Client: One loop of my target carries an aspartate that both chains of my antibody reach in the model. The target is the molybdopterin synthase sulfur carrier subunit from Actinomycetes.

Target sequence: MGATVFLPQALQADSGGVAKVDIPLGDGGTLPLSGVLDELASRHPRLNQRIRDEQGRLRRFVNVYVDSDECRALSGLDTPVTNGSEVRVMPSVAGG

Starting Fv: VH: QVQLVQSGAEVKKPGASVKVSCKASGYTFTDHPMNWVRQATGQGLEWMGWMNPKKDRTGYAQKFQGRVTMTRNTSISTAYMELSSLRSEDTAVYYCARNQEAPDGGHYPGMDVWGQGTTVTVSS VL: QSVLTQPPSVSAAPGQKVTISCSGSSSNIGSYSVYWYQQLPGTAPKLLIYSNDERPSGIPDRFSGSKSGTSATLGITGLQTGDEADYYCGTLDTSSLHAHVFGGGTKLTVL

This is the structural model for those sequences.
Amino acid sequence: MGATVFLPQALQADSGGVAKVDIPLGDGGTLPLSGVLDELASRHPRLNQRIRDEQGRLRRFVNVYVDSDECRALSGLDTPVTNGSEVRVMPSVAGG
Amino acid sequence: QVQLVQSGAEVKKPGASVKVSCKASGYTFTDHPMNWVRQATGQGLEWMGWMNPKKDRTGYAQKFQGRVTMTRNTSISTAYMELSSLRSEDTAVYYCARNQEAPDGGHYPGMDVWGQGTTVTVSS
Amino acid sequence: QSVLTQPPSVSAAPGQKVTISCSGSSSNIGSYSVYWYQQLPGTAPKLLIYSNDERPSGIPDRFSGSKSGTSATLGITGLQTGDEADYYCGTLDTSSLHAHVFGGGTKLTVL
Repeated sequence: MGATVFLPQALQADSGGVAKVDIPLGDGGTLPLSGVLDELASRHPRLNQRIRDEQGRLRRFVNVYVDSDECRALSGLDTPVTNGSEVRVMPSVAGG
Repeated sequence: QVQLVQSGAEVKKPGASVKVSCKASGYTFTDHPMNWVRQATGQGLEWMGWMNPKKDRTGYAQKFQGRVTMTRNTSISTAYMELSSLRSEDTAVYYCARNQEAPDGGHYPGMDVWGQGTTVTVSS
Repeated sequence: QSVLTQPPSVSAAPGQKVTISCSGSSSNIGSYSVYWYQQLPGTAPKLLIYSNDERPSGIPDRFSGSKSGTSATLGITGLQTGDEADYYCGTLDTSSLHAHVFGGGTKLTVL
């Protein structure tokens, strides 16, 4: 049991072509968003470079949603992610 | 000049309910979740719950589950906390406090703006 | 009983340095960033430190924060009488249904 990270098509070249990555959360069933992204980075380091900067902060053109709420309006990288949660990585698009 | 202004002090009897309001100004109300935190006289801070005004979503501390309701009216930028079945141990100052955004994409930045507090006294 | 443990009081003379500790567990400080609040007598808490060691605008650099493992520390140098206040650490917690947990507070006296 764990959380699912959904990736937009533009990032799938850096995830080995997959649109979804399952992240196990262990017996505790909860990680901070940073922990979910760290696990994602261990599997797909190039993807992480597209999502976070060298300080580990989310890049300004990347939005990450936890269960439909954008994390910057929640607790940022400390946003709790639980079993069954959906984490959606969305590029910010300027214009249409 | 971001500001949270709370309703005035309340005196209640055990078993009653109280509803405290928190009016926001100086920022986009729906962009920041609102927390409610209480503090009994001479005691520490106790988090009660959180309300996201954009989607009217809430999370309550287990201690208050079933007794607390947090709502909002976005047209007047006002959050509300209602606590029912009051007991003497509910006597405290009740604060609203907004979450600061994490605009740099970092970790939780804390509750940056607090209301002035609303004293609720529960006595027979 | 607070989830995070702080000393109930600390004191030092003006101009000196103090540290205030905050002990937690892997389900809180060990997993999430720490914030600190200053509460002057009769006032609402004021954010002093966030993200373990960041200062909001207007907070002087004589206030500092750090985190190691499951513990956090607030440092205050150049103590002034205006620093007499209660200080609370806080963070998120996954071991309970609480989203935020606080320390019991530390009363700082400047003698």

Consultant: That is target Asp78, numbering sequentially along each chain. Around it sit heavy His107 and Tyr108 and light Tyr32, Ser33 and Leu92. Nearby, CDR-H3 pairs its backbone with the target's, while CDR-H2 meets target Ser68, Asp69 and Leu74. All structures and outcomes here are computed, with no experiment behind them.

Client: For the first round, tell me what light Leu92His does to affinity for the target.

Consultant: Lowers it, by prediction. This CDR-L3 leucine rests against target Asp78, and with histidine the antibody has no dependable placement. A polar ring may fit the space less well. The starting design remains the baseline.

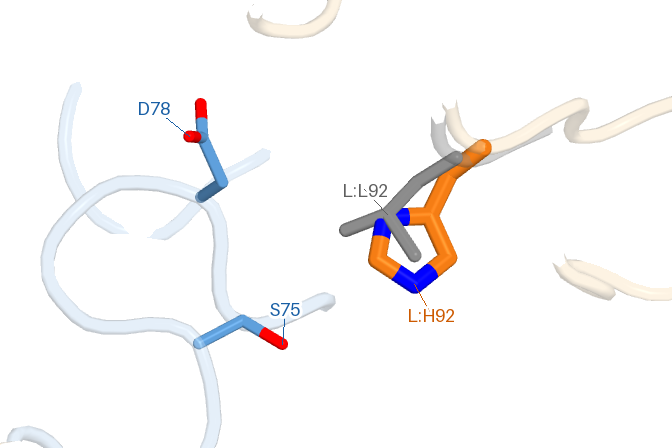
Light Leu92His is laid onto the earlier pose near target Ser75 and Asp78, with the old side chain gray, the new one orange and target residues blue. Throughout, dashed lines are the polar contacts of just the one model drawn; the text follows the consensus of the predictions, so the two can differ.

Client: Is the effect of light Leu92Lys on affinity positive, negative, or null?

Consultant: Negative, as modelled. Lysine might seem a natural partner for target Asp78, but no reliable pose emerges. Together with histidine, it suggests that leucine's nonpolar shape suits this spot better than a polar or charged group.

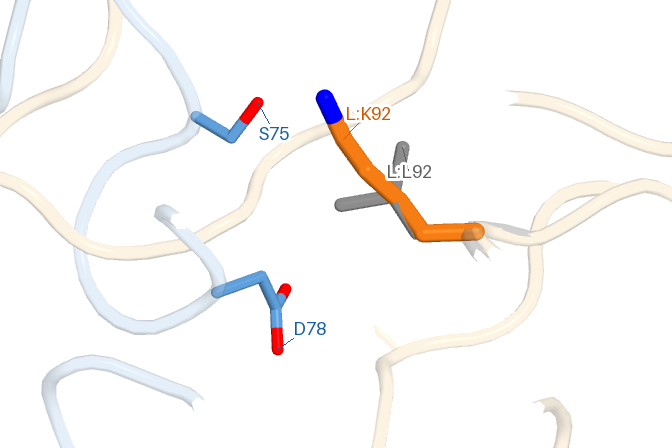
Light Leu92Lys is overlaid on the earlier pose beside target Ser75 and Asp78.

Client: Any binding benefit from heavy Tyr108Thr?

Consultant: None. It's a predicted liability. This CDR-H3 tyrosine lies against target Ser75 and Asp78 and hydrogen-bonds to both through its backbone. Threonine has the same backbone groups, yet the pose becomes uncertain, so the ring probably helps hold them in place.

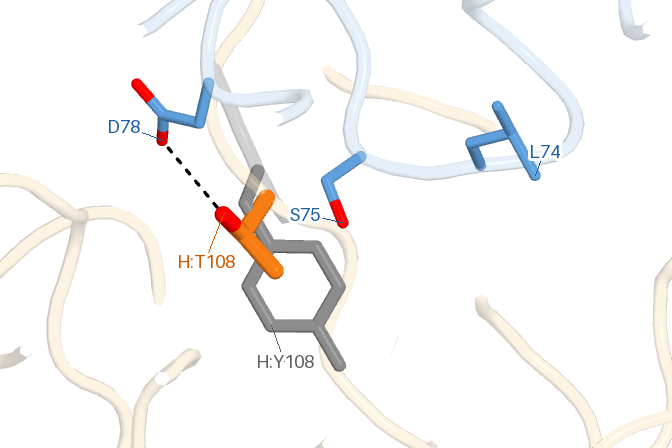
Heavy Tyr108Thr is shown with target Leu74, Ser75 and Asp78.

Client: Tell me what heavy Gly106Tyr does to affinity.

Consultant: Lowers it, in the prediction. The glycine, in CDR-H3, bonds backbone to backbone with target Leu77. Tyrosine leaves the complex without a trustworthy arrangement, perhaps because such a close approach has no room for a ring.

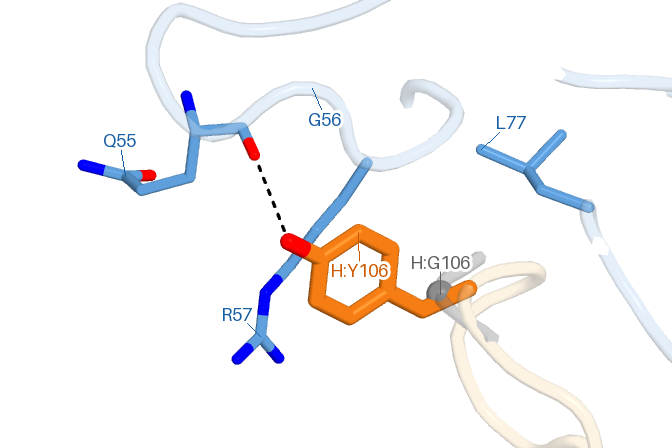
Heavy Gly106Tyr appears with target Gln55, Gly56, Arg57 and Leu77.

Client: Is light Ser31Val positive, negative, or null for affinity?

Consultant: Positive, as computed, and it joins the baseline. Like the serine, this CDR-L1 valine only grazes target Pro32, while light Ser33 loses its backbone hydrogen bond to target Asp78. A nonpolar group may suit the proline ring, but the contacts don't really explain the gain.

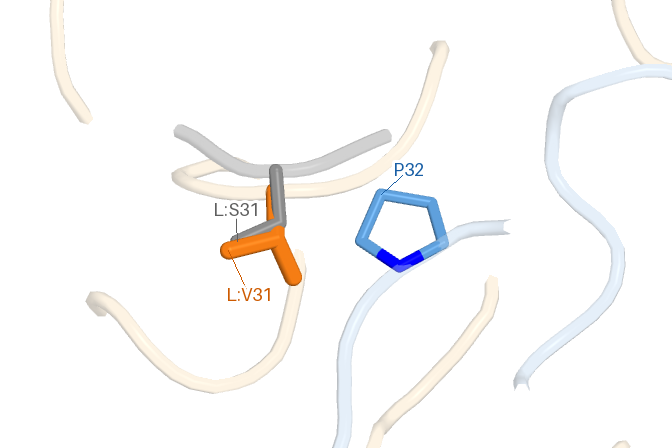
Light Ser31Val is shown beside target Pro32.

Client: Does heavy His107Gly bring any binding benefit?

Consultant: None. It's a large predicted liability. The CDR-H3 histidine nestles against target Leu77 and Asp78 and hydrogen-bonds to the aspartate. Glycine removes the side chain, and no convincing pose remains. Added flexibility in the loop may compound that loss.

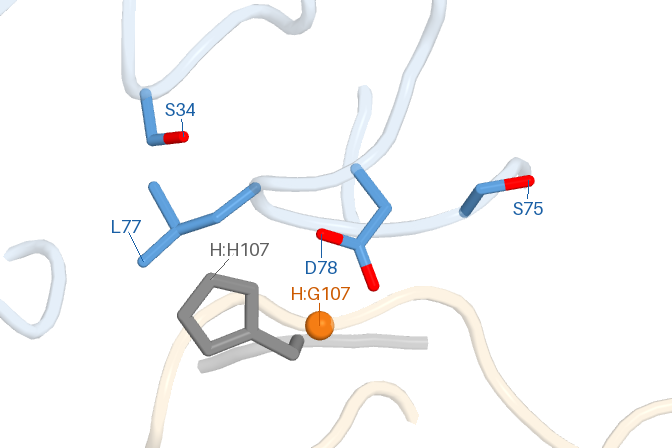
Heavy His107Gly is laid onto the earlier pose with target Ser34, Ser75, Leu77 and Asp78.

Client: Tell me what heavy Tyr108Thr does on the current baseline.

Consultant: Lowers predicted affinity sharply. The ring's packing against target Ser75 and Asp78 again gives way to an unsettled pose. Having light Val31 evidently does not make up for losing the tyrosine.

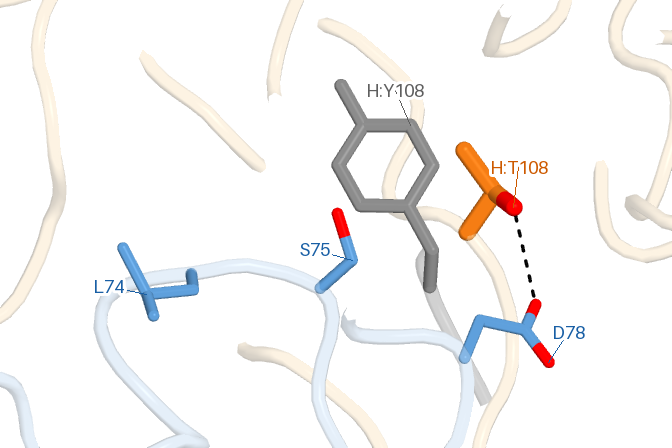
Target Leu74, Ser75 and Asp78 are drawn around heavy Tyr108Thr.

Client: Is the effect of heavy Asp104Ser positive, negative, or null?

Consultant: About null in the model, so the baseline keeps its aspartate. That CDR-H3 residue presses against target Arg57 and forms a salt bridge with it, whereas serine merely brushes target Arg57, Leu58 and Arg72. The bridge seems to add little, possibly because pairing the charges barely repays the cost of shedding their water.

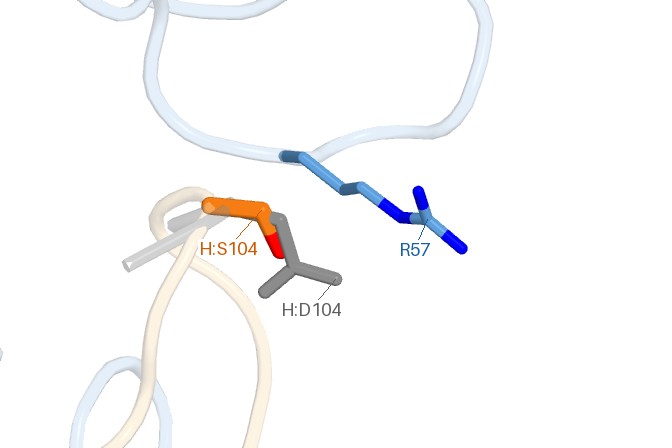
Heavy Asp104Ser is shown with target Arg57.

Client: Any binding benefit from heavy Gly105Asp?

Consultant: None. The predicted cost is large. This CDR-H3 glycine makes a main-chain hydrogen bond with the backbone of target Leu58, and the aspartate variant cannot be placed with confidence. A side chain may crowd the site or disfavor a bend that glycine adopts easily.

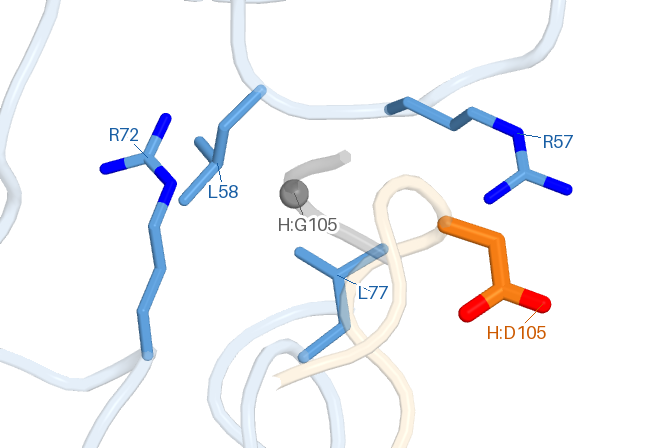
Heavy Gly105Asp is overlaid on the earlier pose with target Arg57, Leu58, Arg72 and Leu77.

Client: For this round, tell me what light Ala99Gly does to affinity.

Consultant: Raises it, by prediction, and the edit is carried forward. Neither residue at this CDR-L3 position has a lasting contact with the target. Elsewhere, heavy Lys55 now settles against target Asp69, and light Val31 against target Pro32. The effect looks indirect, perhaps a small adjustment in how the loops sit.

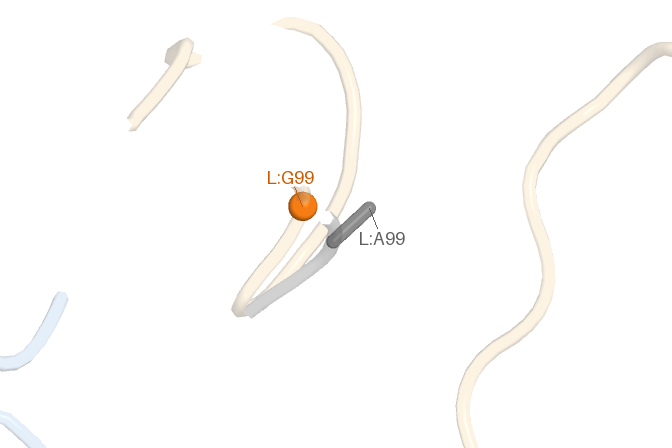
Light Ala99Gly is shown with no target residue near enough to draw.

Client: Is heavy Glu101Pro positive, negative, or null?

Consultant: Negative for expected affinity. The CDR-H3 glutamate skims target Arg72 and Ala73, and proline skims only the arginine. Light Tyr32 gains packing with target Pro80, but light His98 loses it, and heavy Lys55 no longer lies against target Asp69. Proline's constrained backbone may reshape the loop and disturb its neighbors.

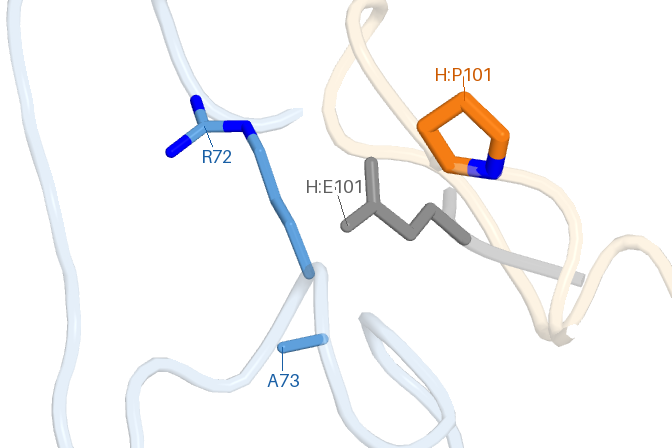
Heavy Glu101Pro appears with target Arg72 and Ala73.

Client: Any binding benefit from heavy Asn52Asp?

Consultant: No clear benefit or harm is predicted, and the baseline stands. By now this CDR-H2 asparagine makes only glancing contact with target Asp69 and Leu74, and aspartate holds no steady contact. Heavy Lys55 trades its packing against target Asp69 for a hydrogen bond to target Ser68, and light His98 loses its packing with target Leu74. These changes may roughly cancel.

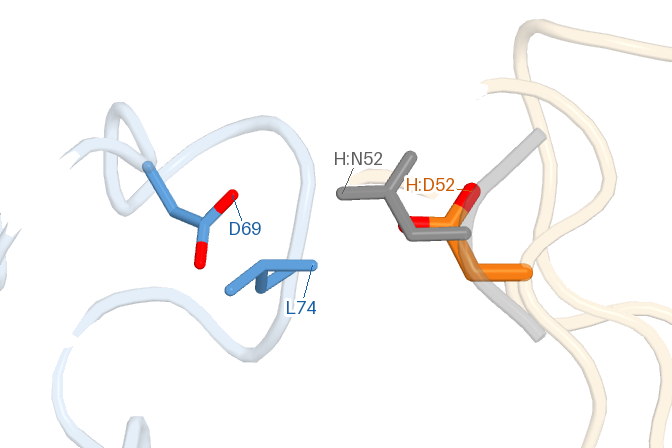
Heavy Asn52Asp is shown with target Asp69 and Leu74.

Client: Tell me what heavy Gly106Leu does to affinity.

Consultant: Lowers it greatly, as modelled. Where glycine bonds to the backbone of target Leu77, leucine yields no credible pose. An aromatic and an aliphatic side chain both fare badly here, which points to a lack of room or a need for glycine's backbone freedom.

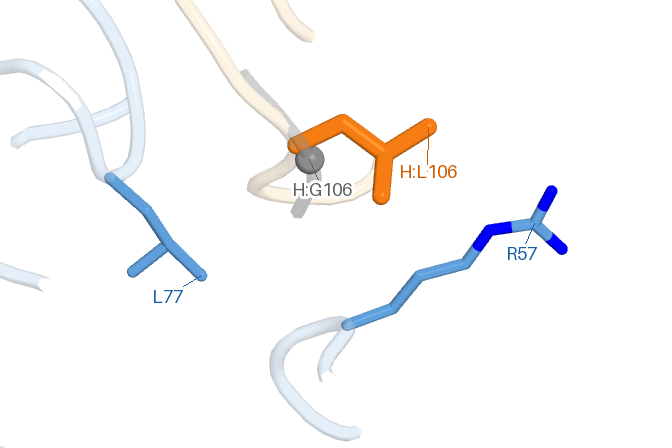
Heavy Gly106Leu appears with target Arg57 and Leu77.

Client: Is the effect of light Ser33Asp positive, negative, or null?

Consultant: Strongly negative, by prediction. The CDR-L1 serine hydrogen-bonds to target Asp78. Aspartate loses that contact, plausibly because like charges repel, and the antibody shifts. Heavy Lys55 gives up contacts with target Ser68 and Asp69, and heavy Ala102 its backbone bond to target Arg72. New links form, from heavy Asp104 to target Arg60, light Tyr32 to the backbone of target Asp78, and light His98 to target Ser75, but they don't compensate.

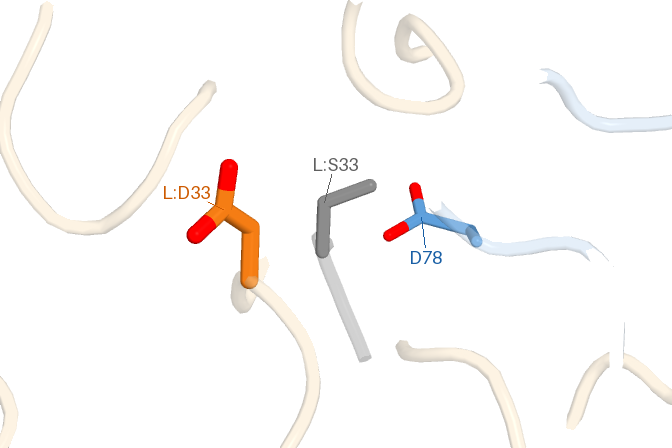
Light Ser33Asp is shown with target Asp78.

Client: Is there a binding benefit from heavy Ala102Glu?

Consultant: None. It's a computed liability. This CDR-H3 position keeps its backbone bond to target Arg72, but heavy Asp104 loses its salt bridge to target Arg57. Since heavy Asp104Ser loses that bridge at no clear cost, the contacts alone don't account for the drop.

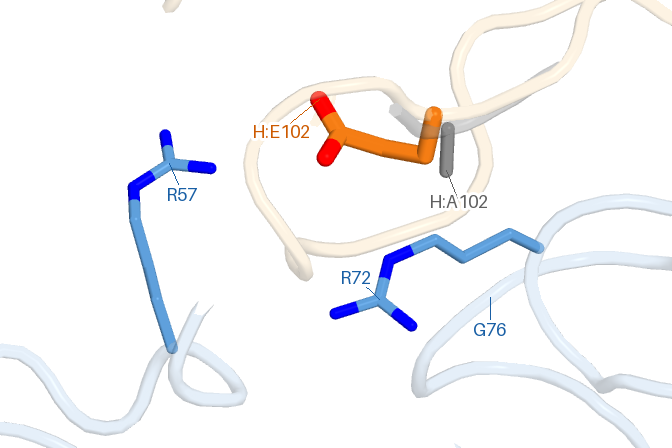
Heavy Ala102Glu appears with target Arg57, Arg72 and Gly76.

Client: Tell me what heavy Pro103Arg does to affinity.

Consultant: Raises it greatly, in the prediction, making this the new baseline. Proline and arginine alike touch target Arg72 only lightly, though nearby heavy Glu101 now packs against it. Releasing proline's constraint may let CDR-H3 settle better, or the positive charge may balance the loop's acidic residues. The contacts leave the size of the gain unexplained.

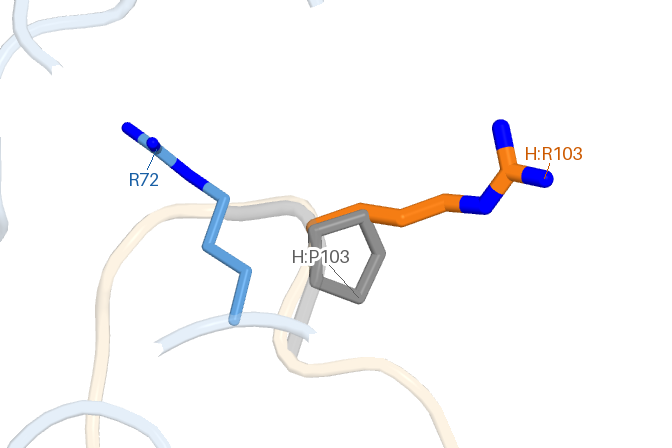
Heavy Pro103Arg is shown with target Arg72.

Client: Which design comes out best overall?

Consultant: The one carrying light Ser31Val, light Ala99Gly and heavy Pro103Arg. Its predicted binding is far better than the starting design's, and its interface is modelled with confidence.

Final Fv: VH: QVQLVQSGAEVKKPGASVKVSCKASGYTFTDHPMNWVRQATGQGLEWMGWMNPKKDRTGYAQKFQGRVTMTRNTSISTAYMELSSLRSEDTAVYYCARNQEARDGGHYPGMDVWGQGTTVTVSS VL: QSVLTQPPSVSAAPGQKVTISCSGSSSNIGVYSVYWYQQLPGTAPKLLIYSNDERPSGIPDRFSGSKSGTSATLGITGLQTGDEADYYCGTLDTSSLHGHVFGGGTKLTVL

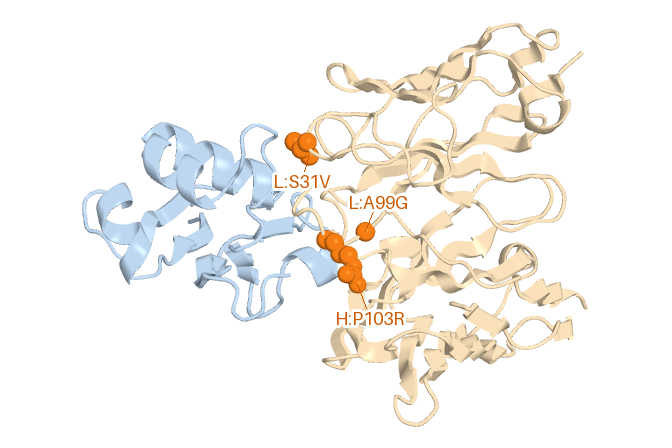
The whole final complex shows the target in pale blue and the binder in pale orange, with side chains that differ from the start as orange spheres.

Client: So what does this target want from a binder?

Consultant: The predictions favor a CDR-H3 that pairs its backbone with target Leu58, Arg72, Ser75 and Leu77. That means glycine at heavy 105 and 106, with the rings of heavy His107 and Tyr108 against target Asp78. Beside that aspartate, they favor a small neutral hydrogen-bond donor at light 33 and a nonpolar leucine at light 92. Light Tyr32 packs there too, while heavy Trp50 covers target Leu74 and heavy Lys55 and Arg57 pair with target Asp69, though no round tests those positions.

The predicted gains come from positions with little or no direct contact: valine at light 31, glycine at light 99 and arginine at heavy 103. Serine at heavy 104 and aspartate at heavy 52 are tolerated. The models argue against bulk at heavy 106, removing the rings at heavy 107 or 108, proline at heavy 101, histidine or lysine at light 92, and acidic side chains at light 33, heavy 102 or heavy 105.